The target, the CRISPR-associated endoribonuclease Cas2 from bacteria: MFVIISYDISEDKRRNRIFKILKDYGQWIQYSVFECDLDKEDYLKMRDRLERTIDKDEDSIRFYFLCANCQDKIEKIGGPDKLFQDSIII

The starting design, a 63-residue minibinder: MSEEEEEALQGVATPEDARLFIYLVQLFVANGISPREATRRANAIVMERQRARLREERARASQ

Modelled complex:
Amino acid sequence: MFVIISYDISEDKRRNRIFKILKDYGQWIQYSVFECDLDKEDYLKMRDRLERTIDKDEDSIRFYFLCANCQDKIEKIGGPDKLFQDSIII
Amino acid sequence: MSEEEEEALQGVATPEDARLFIYLVQLFVANGISPREATRRANAIVMERQRARLREERARASQ
Repeated sequence: MFVIISYDISEDKRRNRIFKILKDYGQWIQYSVFECDLDKEDYLKMRDRLERTIDKDEDSIRFYFLCANCQDKIEKIGGPDKLFQDSIII
Repeated sequence: MSEEEEEALQGVATPEDARLFIYLVQLFVANGISPREATRRANAIVMERQRARLREERARASQ
């Protein structure tokens, strides 16, 4: 299961903990973006660790599943669901 | 890519770069590109924008 993970963490210590968790499961690609190739069991373990670490009111993490049949499949933890926060430059 | 180039590109990376990367990956996968190839192509595009930004910063520093 190939997953791209984008995270927005407001506090530096929490951000470092999130980075360390993500390093256990995948590879850093870009500013606040990781790629992971995981089975479902490891994905659920990783997501649980991330969810226990974030501040749900201030932080957010998005999980983009990449496969031909996974288009538009995004999972999110934390943060309010606001439309303009996910805008690409348009 | 050398470690020196990677470090320099990381120095000019922005949140907009991450958003563009994700957009391009999703676009490539939607067009039938494999996830690993989509990631490779998207990263190549974003890195070229970072290289252009680095060149601009170096040119301004020389003035």

The site lay mainly on the β-strands of Cas2. The binder's first helix and the following loop met Cas2 W28 and Y31. Its second helix stretched from Y31 across I29, Q30 and V33 to Y64 and L66 of the target, and its third rested on Cas2 F2 and L66 and hydrogen-bonded to Q30. All structures and binding changes described here were predicted by computer rather than measured. Every substitution was made in the binder, on the best design so far, called the current lead.

## V25→A

In helix 2, V25→A was predicted to stabilize the complex. Valine had packed against Cas2 L66, whereas alanine only grazed I4 and L66, and binder F21 lost its contact with Cas2 Q30. The gain therefore had no obvious source in added packing, though a smaller side chain may have let the helix settle more comfortably. This variant became the current lead.

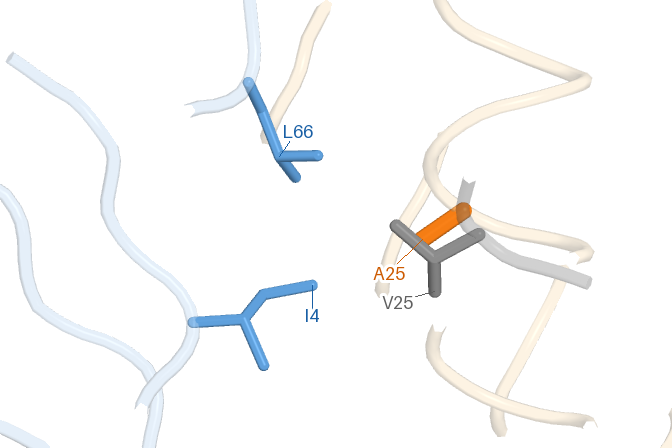
V25→A beside Cas2 I4 and L66, with the old side chain in gray, the new one in orange and target residues in blue. These views use one predicted model apiece and draw its polar contacts as dashes; the discussion ignores those that don't recur across predictions.

## T39→M

The helix 3 substitution T39→M was predicted to destabilize the complex. Threonine had packed against Cas2 F2 and I4 and hydrogen-bonded to E35. Methionine touched all three and reached L66, as did binder A25, but the hydrogen bond was gone. In this setting, the extra packing apparently did not repay that loss.

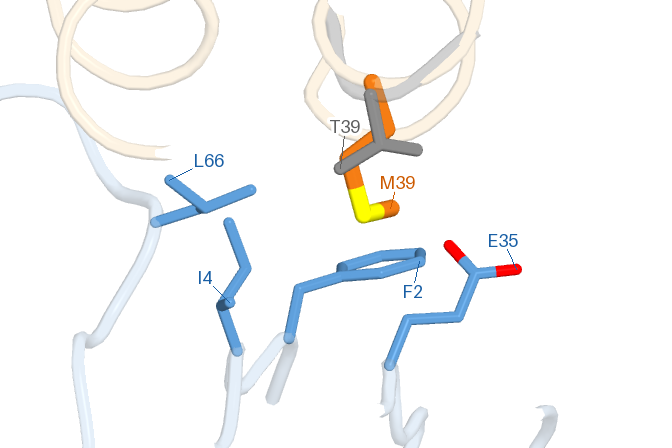
T39→M with Cas2 F2, I4, E35 and L66.

## V46→Y

Strong destabilization was predicted for V46→Y, farther along helix 3. Valine had rested against Cas2 Q30, and with tyrosine the binder could not be placed reliably. The aromatic ring may have needed more room than this spot offered.

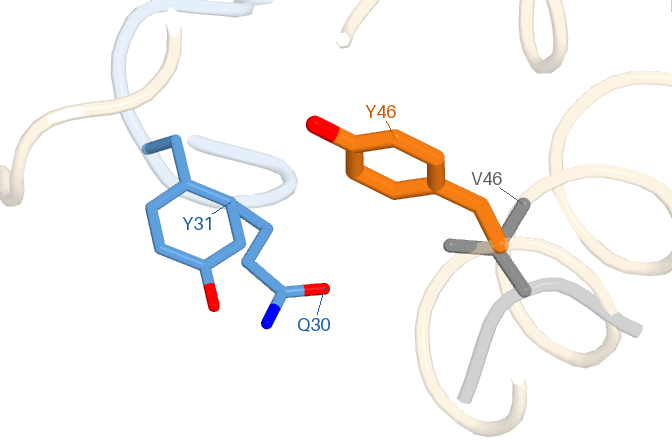
V46→Y near Cas2 Q30 and Y31.

## F21→W, I22→E, A30→R and R36→K

Together, F21→W, I22→E, A30→R and R36→K were predicted to destabilize the complex severely. In the current lead, F21 and I22 covered Cas2 I4, I29, V33 and Y64, A30 brushed Cas2 Q71, and R36 lay on Cas2 F2 while forming a salt bridge with D37. The variant had no dependable binding mode. A charge at the hydrophobic position 22 was one plausible cause, but the effects could not be separated.

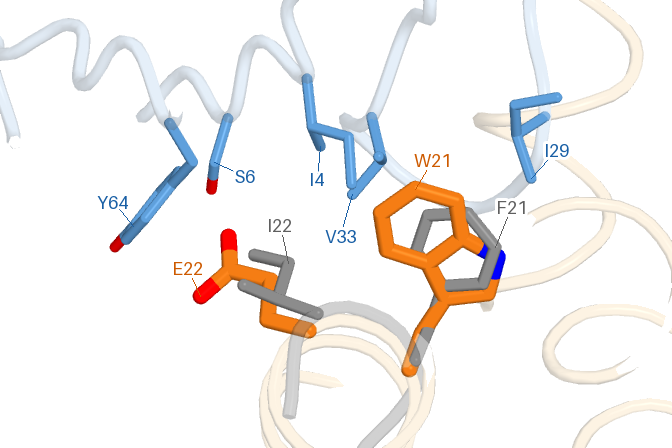
F21→W and I22→E, laid onto the earlier design's pose, with Cas2 I4, S6, I29, V33 and Y64.

## I22→M

I22→M, in helix 2, was predicted to destabilize the complex greatly. Both side chains packed against Cas2 I4 and Y64, so the contacts did not explain the difference. The stiffer, branched isoleucine may simply have fitted better.

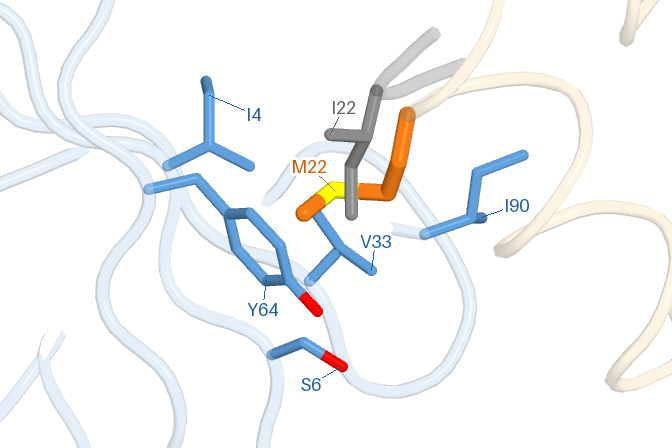
I22→M among Cas2 I4, S6, V33, Y64 and I90.

## Q10→V, I22→N, A25→L and T39→L

The variant carrying Q10→V, I22→N, A25→L and T39→L gave a far less stable predicted complex. The replaced residues had faced Cas2 W28 and the patch around F2, I4, Y64 and L66, and no trustworthy arrangement emerged without them. Polarity at binder position 22, bulk at 25 or removal of the threonine hydroxyl could each have contributed.

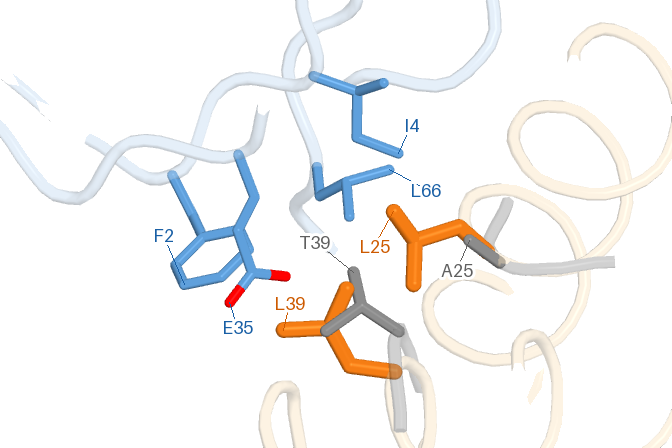
T39→L and A25→L, superimposed on the earlier design's pose, with Cas2 F2, I4, E35 and L66.

## V29→M

V29→M was predicted to destabilize the complex sharply. This helix 2 valine had sat against L66 and C67 in a Cas2 loop, and the methionine variant left the binder's position uncertain. A compact side chain probably suited the loop better than a long one.

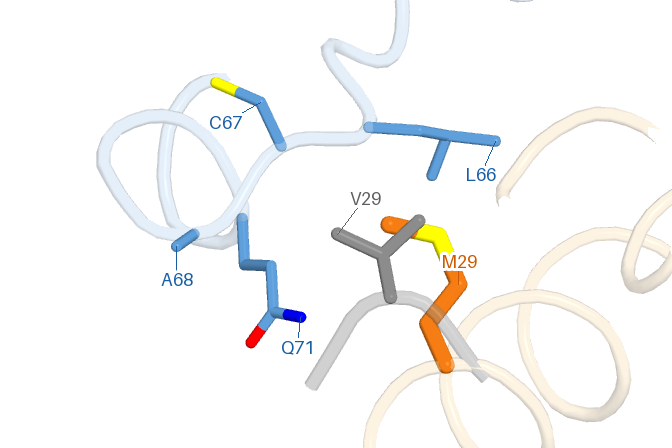
V29→M beside Cas2 L66, C67, A68 and Q71.

## E6→P

In helix 1, E6→P was predicted to destabilize the complex. Glutamate had only skimmed Cas2 W28, while proline packed against F19 and W28. Binder E5 also gained a hydrogen bond to Cas2 Y7, a salt bridge with R15 and contact with F19, but binder Q10 came off W28. Proline, which lacks a backbone NH, may have rearranged the helix at a cost that the new contacts did not cover.

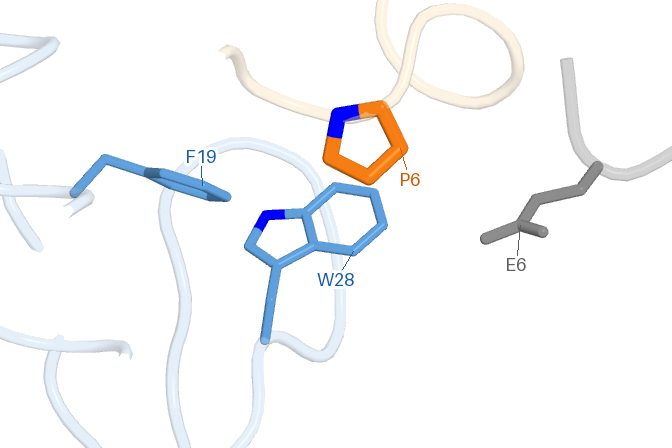
E6→P with Cas2 F19 and W28, the old binder laid onto the new pose.

## Q50→H

A large loss of predicted stability followed Q50→H in helix 3. Glutamine had hydrogen-bonded to Cas2 Q30, but histidine found no lasting partner. Binder M1 and L9 gained contact with Cas2 W28, while I22 lost Cas2 I4 and T39 lost Cas2 F2. These distant shifts suggested that the hydrogen bond helped to orient the whole binder.

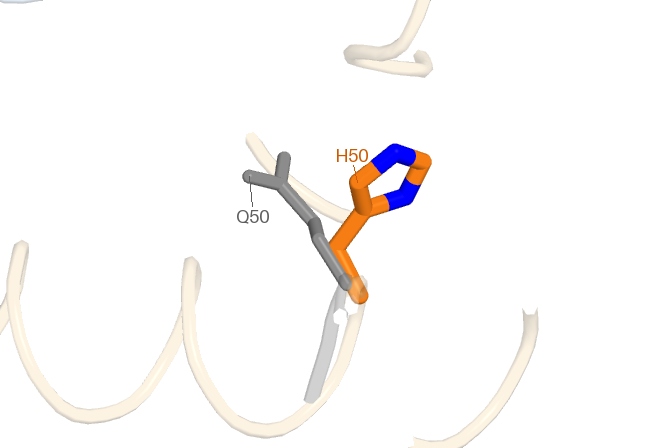
Q50→H, the old binder laid onto the new pose, with no target residue near enough to be drawn.

## A30→G

A30→G left predicted stability essentially unchanged. The helix 2 alanine had made only glancing contact with Cas2 Q71, and glycine made no steady contact, so the methyl group seemed to contribute little. The current lead kept alanine.

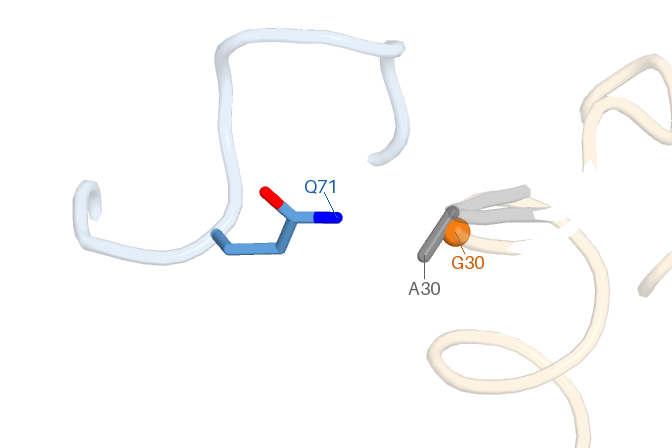
A30→G near Cas2 Q71.

## Q26→I

Also in helix 2, Q26→I was predicted neither to stabilize nor to destabilize the complex appreciably. Isoleucine, like glutamine, scarcely reached Cas2 Y64, L66 and Q71. A new contact between binder Y23 and Cas2 I90 brought no evident benefit, and the substitution was not retained.

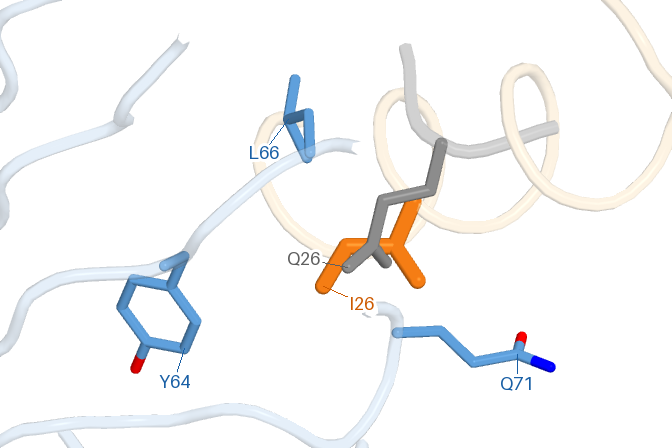
Q26→I with Cas2 Y64, L66 and Q71.

## E6→M, Q10→I, Q26→T and N43→I

Combining E6→M, Q10→I, Q26→T and N43→I was predicted to destabilize the complex strongly, and yielded no reliable structure. Q10 had packed against Cas2 W28, and N43 had lain on Cas2 I29 while hydrogen-bonding to Q30. The other two residues had touched the target only lightly. Isoleucine's side chain cannot make that hydrogen bond, so N43→I was a reasonable suspect, although it was never tested alone.

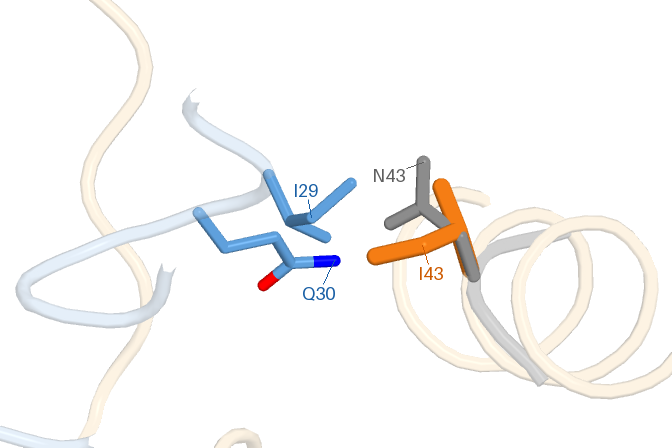
N43→I, laid onto the earlier design's pose, with Cas2 I29 and Q30.

## E6→L, A25→Y, A30→H and V46→Y

With E6→L, A25→Y, A30→H and V46→Y, the predicted complex was heavily destabilized and its geometry uncertain. V46→Y, facing Cas2 Q30, had already had this effect alone. A tyrosine at position 25 may also have crowded Cas2 I4 and L66, where alanine had fared better than valine.

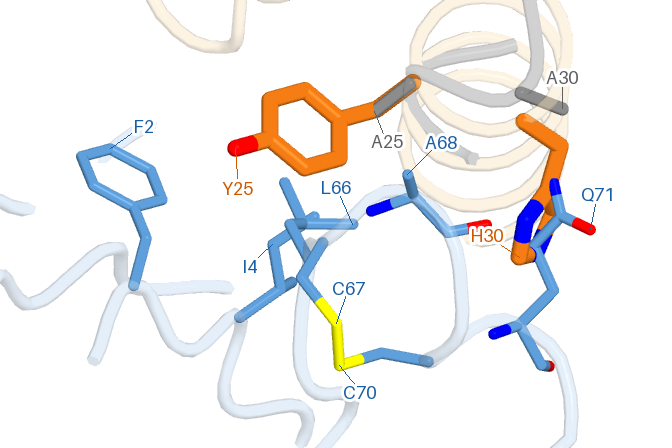
A25→Y and A30→H, overlaid on the earlier design's pose, with Cas2 F2, I4, L66, C67, A68, C70 and Q71.

## T39→K

T39→K was predicted to destabilize the complex severely. Lysine might in principle have paired with Cas2 E35, threonine's hydrogen-bond partner, but no convincing binding mode was found. Burying its charge beside Cas2 F2 and I4 was probably too costly.

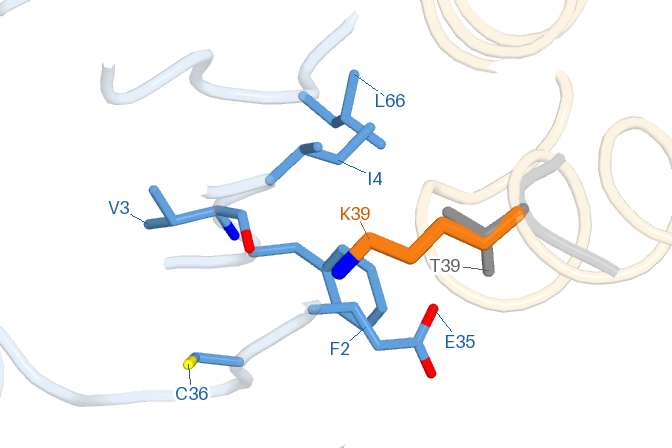
T39→K, laid onto the earlier design's pose, with Cas2 F2, V3, I4, E35, C36 and L66.

## F21→I

The helix 2 substitution F21→I was predicted to stabilize the complex. Phenylalanine had contacted Cas2 I4, I29 and V33, whereas isoleucine leaned on Q30. Binder T39 meanwhile gained contact with Cas2 I29 and gave up its hydrogen bond to E35. The contacts alone did not account for the improvement, but removing the ring may have let the helices reseat on the strands. The variant became the current lead.

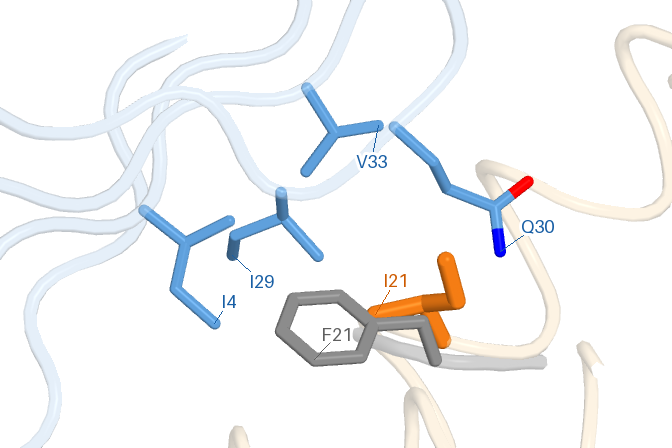
F21→I with Cas2 I4, I29, Q30 and V33.

## E6→R

Reversing a helix 1 charge with E6→R stabilized the predicted complex, and the substitution was carried forward. Glutamate had by now come to pack against Cas2 W28, and arginine did likewise, while binder Q10 gained a hydrogen bond to the backbone of Cas2 Y31. That bond may have helped, as may the general attraction between a cation and a tryptophan ring.

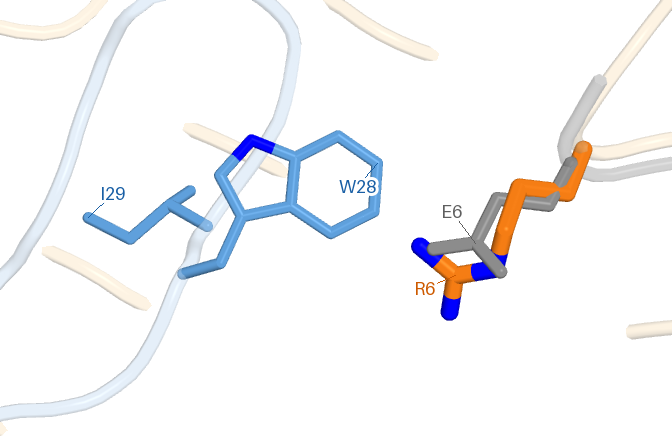
E6→R beside Cas2 W28 and I29.

## T39→M in a different background

On the current lead, T39→M had no appreciable effect on predicted stability and was not kept. Methionine preserved threonine's contacts with Cas2 I4 and I29 and added L66. The earlier penalty may have vanished because threonine no longer had a hydrogen bond to Cas2 E35 to lose.

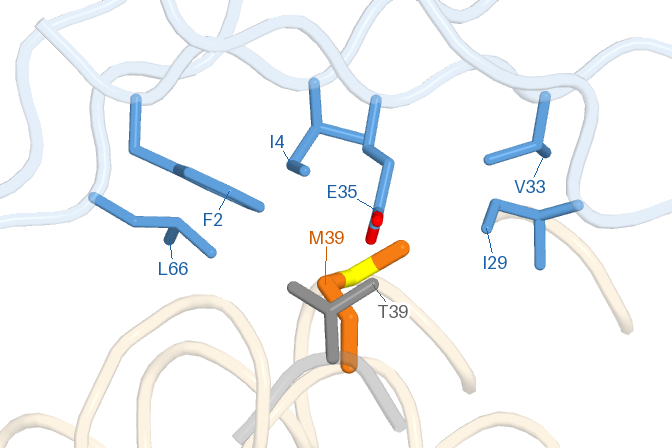
T39→M among Cas2 F2, I4, I29, V33, E35 and L66.

## Q26→F, T39→M, M47→V and E57→V

Together, Q26→F, T39→M, M47→V and E57→V were predicted to stabilize the complex, and all were retained. Where glutamine had made only light contact, F26 packed against Cas2 Y64, F65 and L66. M39 extended threonine's reach from Cas2 I4 and I29 to F2, E35 and L66, and binder A25 also settled onto L66. In helix 3, position 47 still only brushed Cas2 Q30, and position 57 remained without a steady partner. Broader hydrophobic coverage was the likely explanation, but no single substitution could be credited.

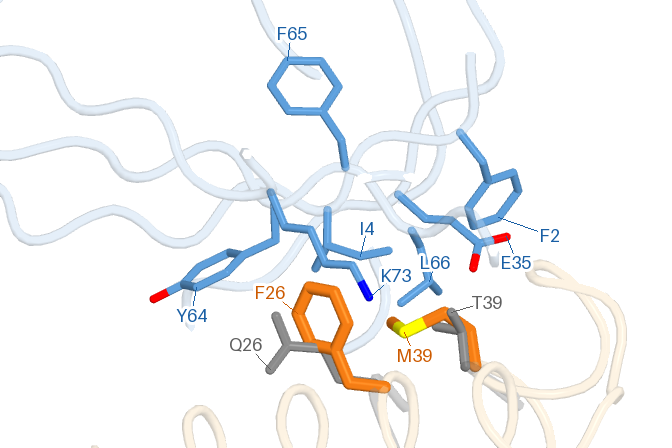
T39→M and Q26→F with Cas2 F2, I4, E35, Y64, F65, L66 and K73.

## The resulting design

This last variant was the best overall, with a predicted complex far more stable than that of the starting design. It carried E6→R, F21→I, V25→A, Q26→F, T39→M, M47→V and E57→V.

Its sequence: MSEEEREALQGVATPEDARLIIYLAFLFVANGISPREAMRRANAIVVERQRARLREVRARASQ

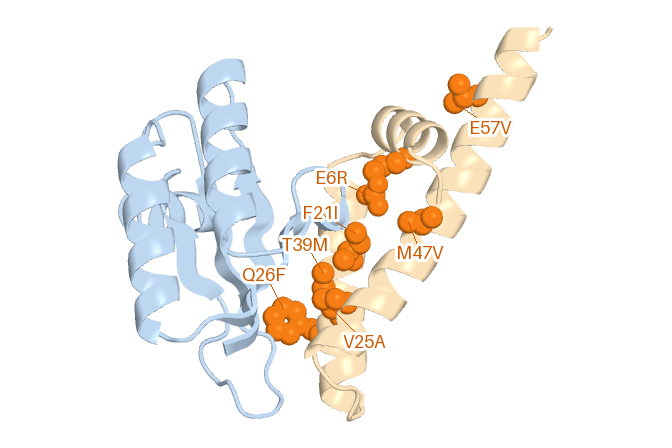
The whole final complex, with Cas2 in pale blue, the binder in pale orange and side chains that differ from the start as orange spheres.

The predictions favored a closely fitted hydrophobic face over Cas2 F2, I4, I29, Y64 and L66. On the binder, this meant branched aliphatic residues at 21, 22 and 29, a small one at 25, and the unchanged P35 against F2 and L66. An aromatic ring at 26 and methionine at 39 were favored as part of a combination, though methionine alone brought no gain.

Around this core, the favored design placed R6 and Q10 on Cas2 W28, with Q10 also bonding to the backbone of Y31, a residue against which binder A13 and P15 packed. The amides of binder N43 and Q50 hydrogen-bonded to Cas2 Q30, and binder R36 paired with Cas2 E35 and D37. Of these three binder residues, only Q50 was probed alone.

The predictions disfavored methionine at 22 or 29, tyrosine at 46, lysine at 39, histidine at 50 and proline at 6. Polar residues at 22 and large ones at 25 also appeared best avoided, although that evidence came only from combined substitutions.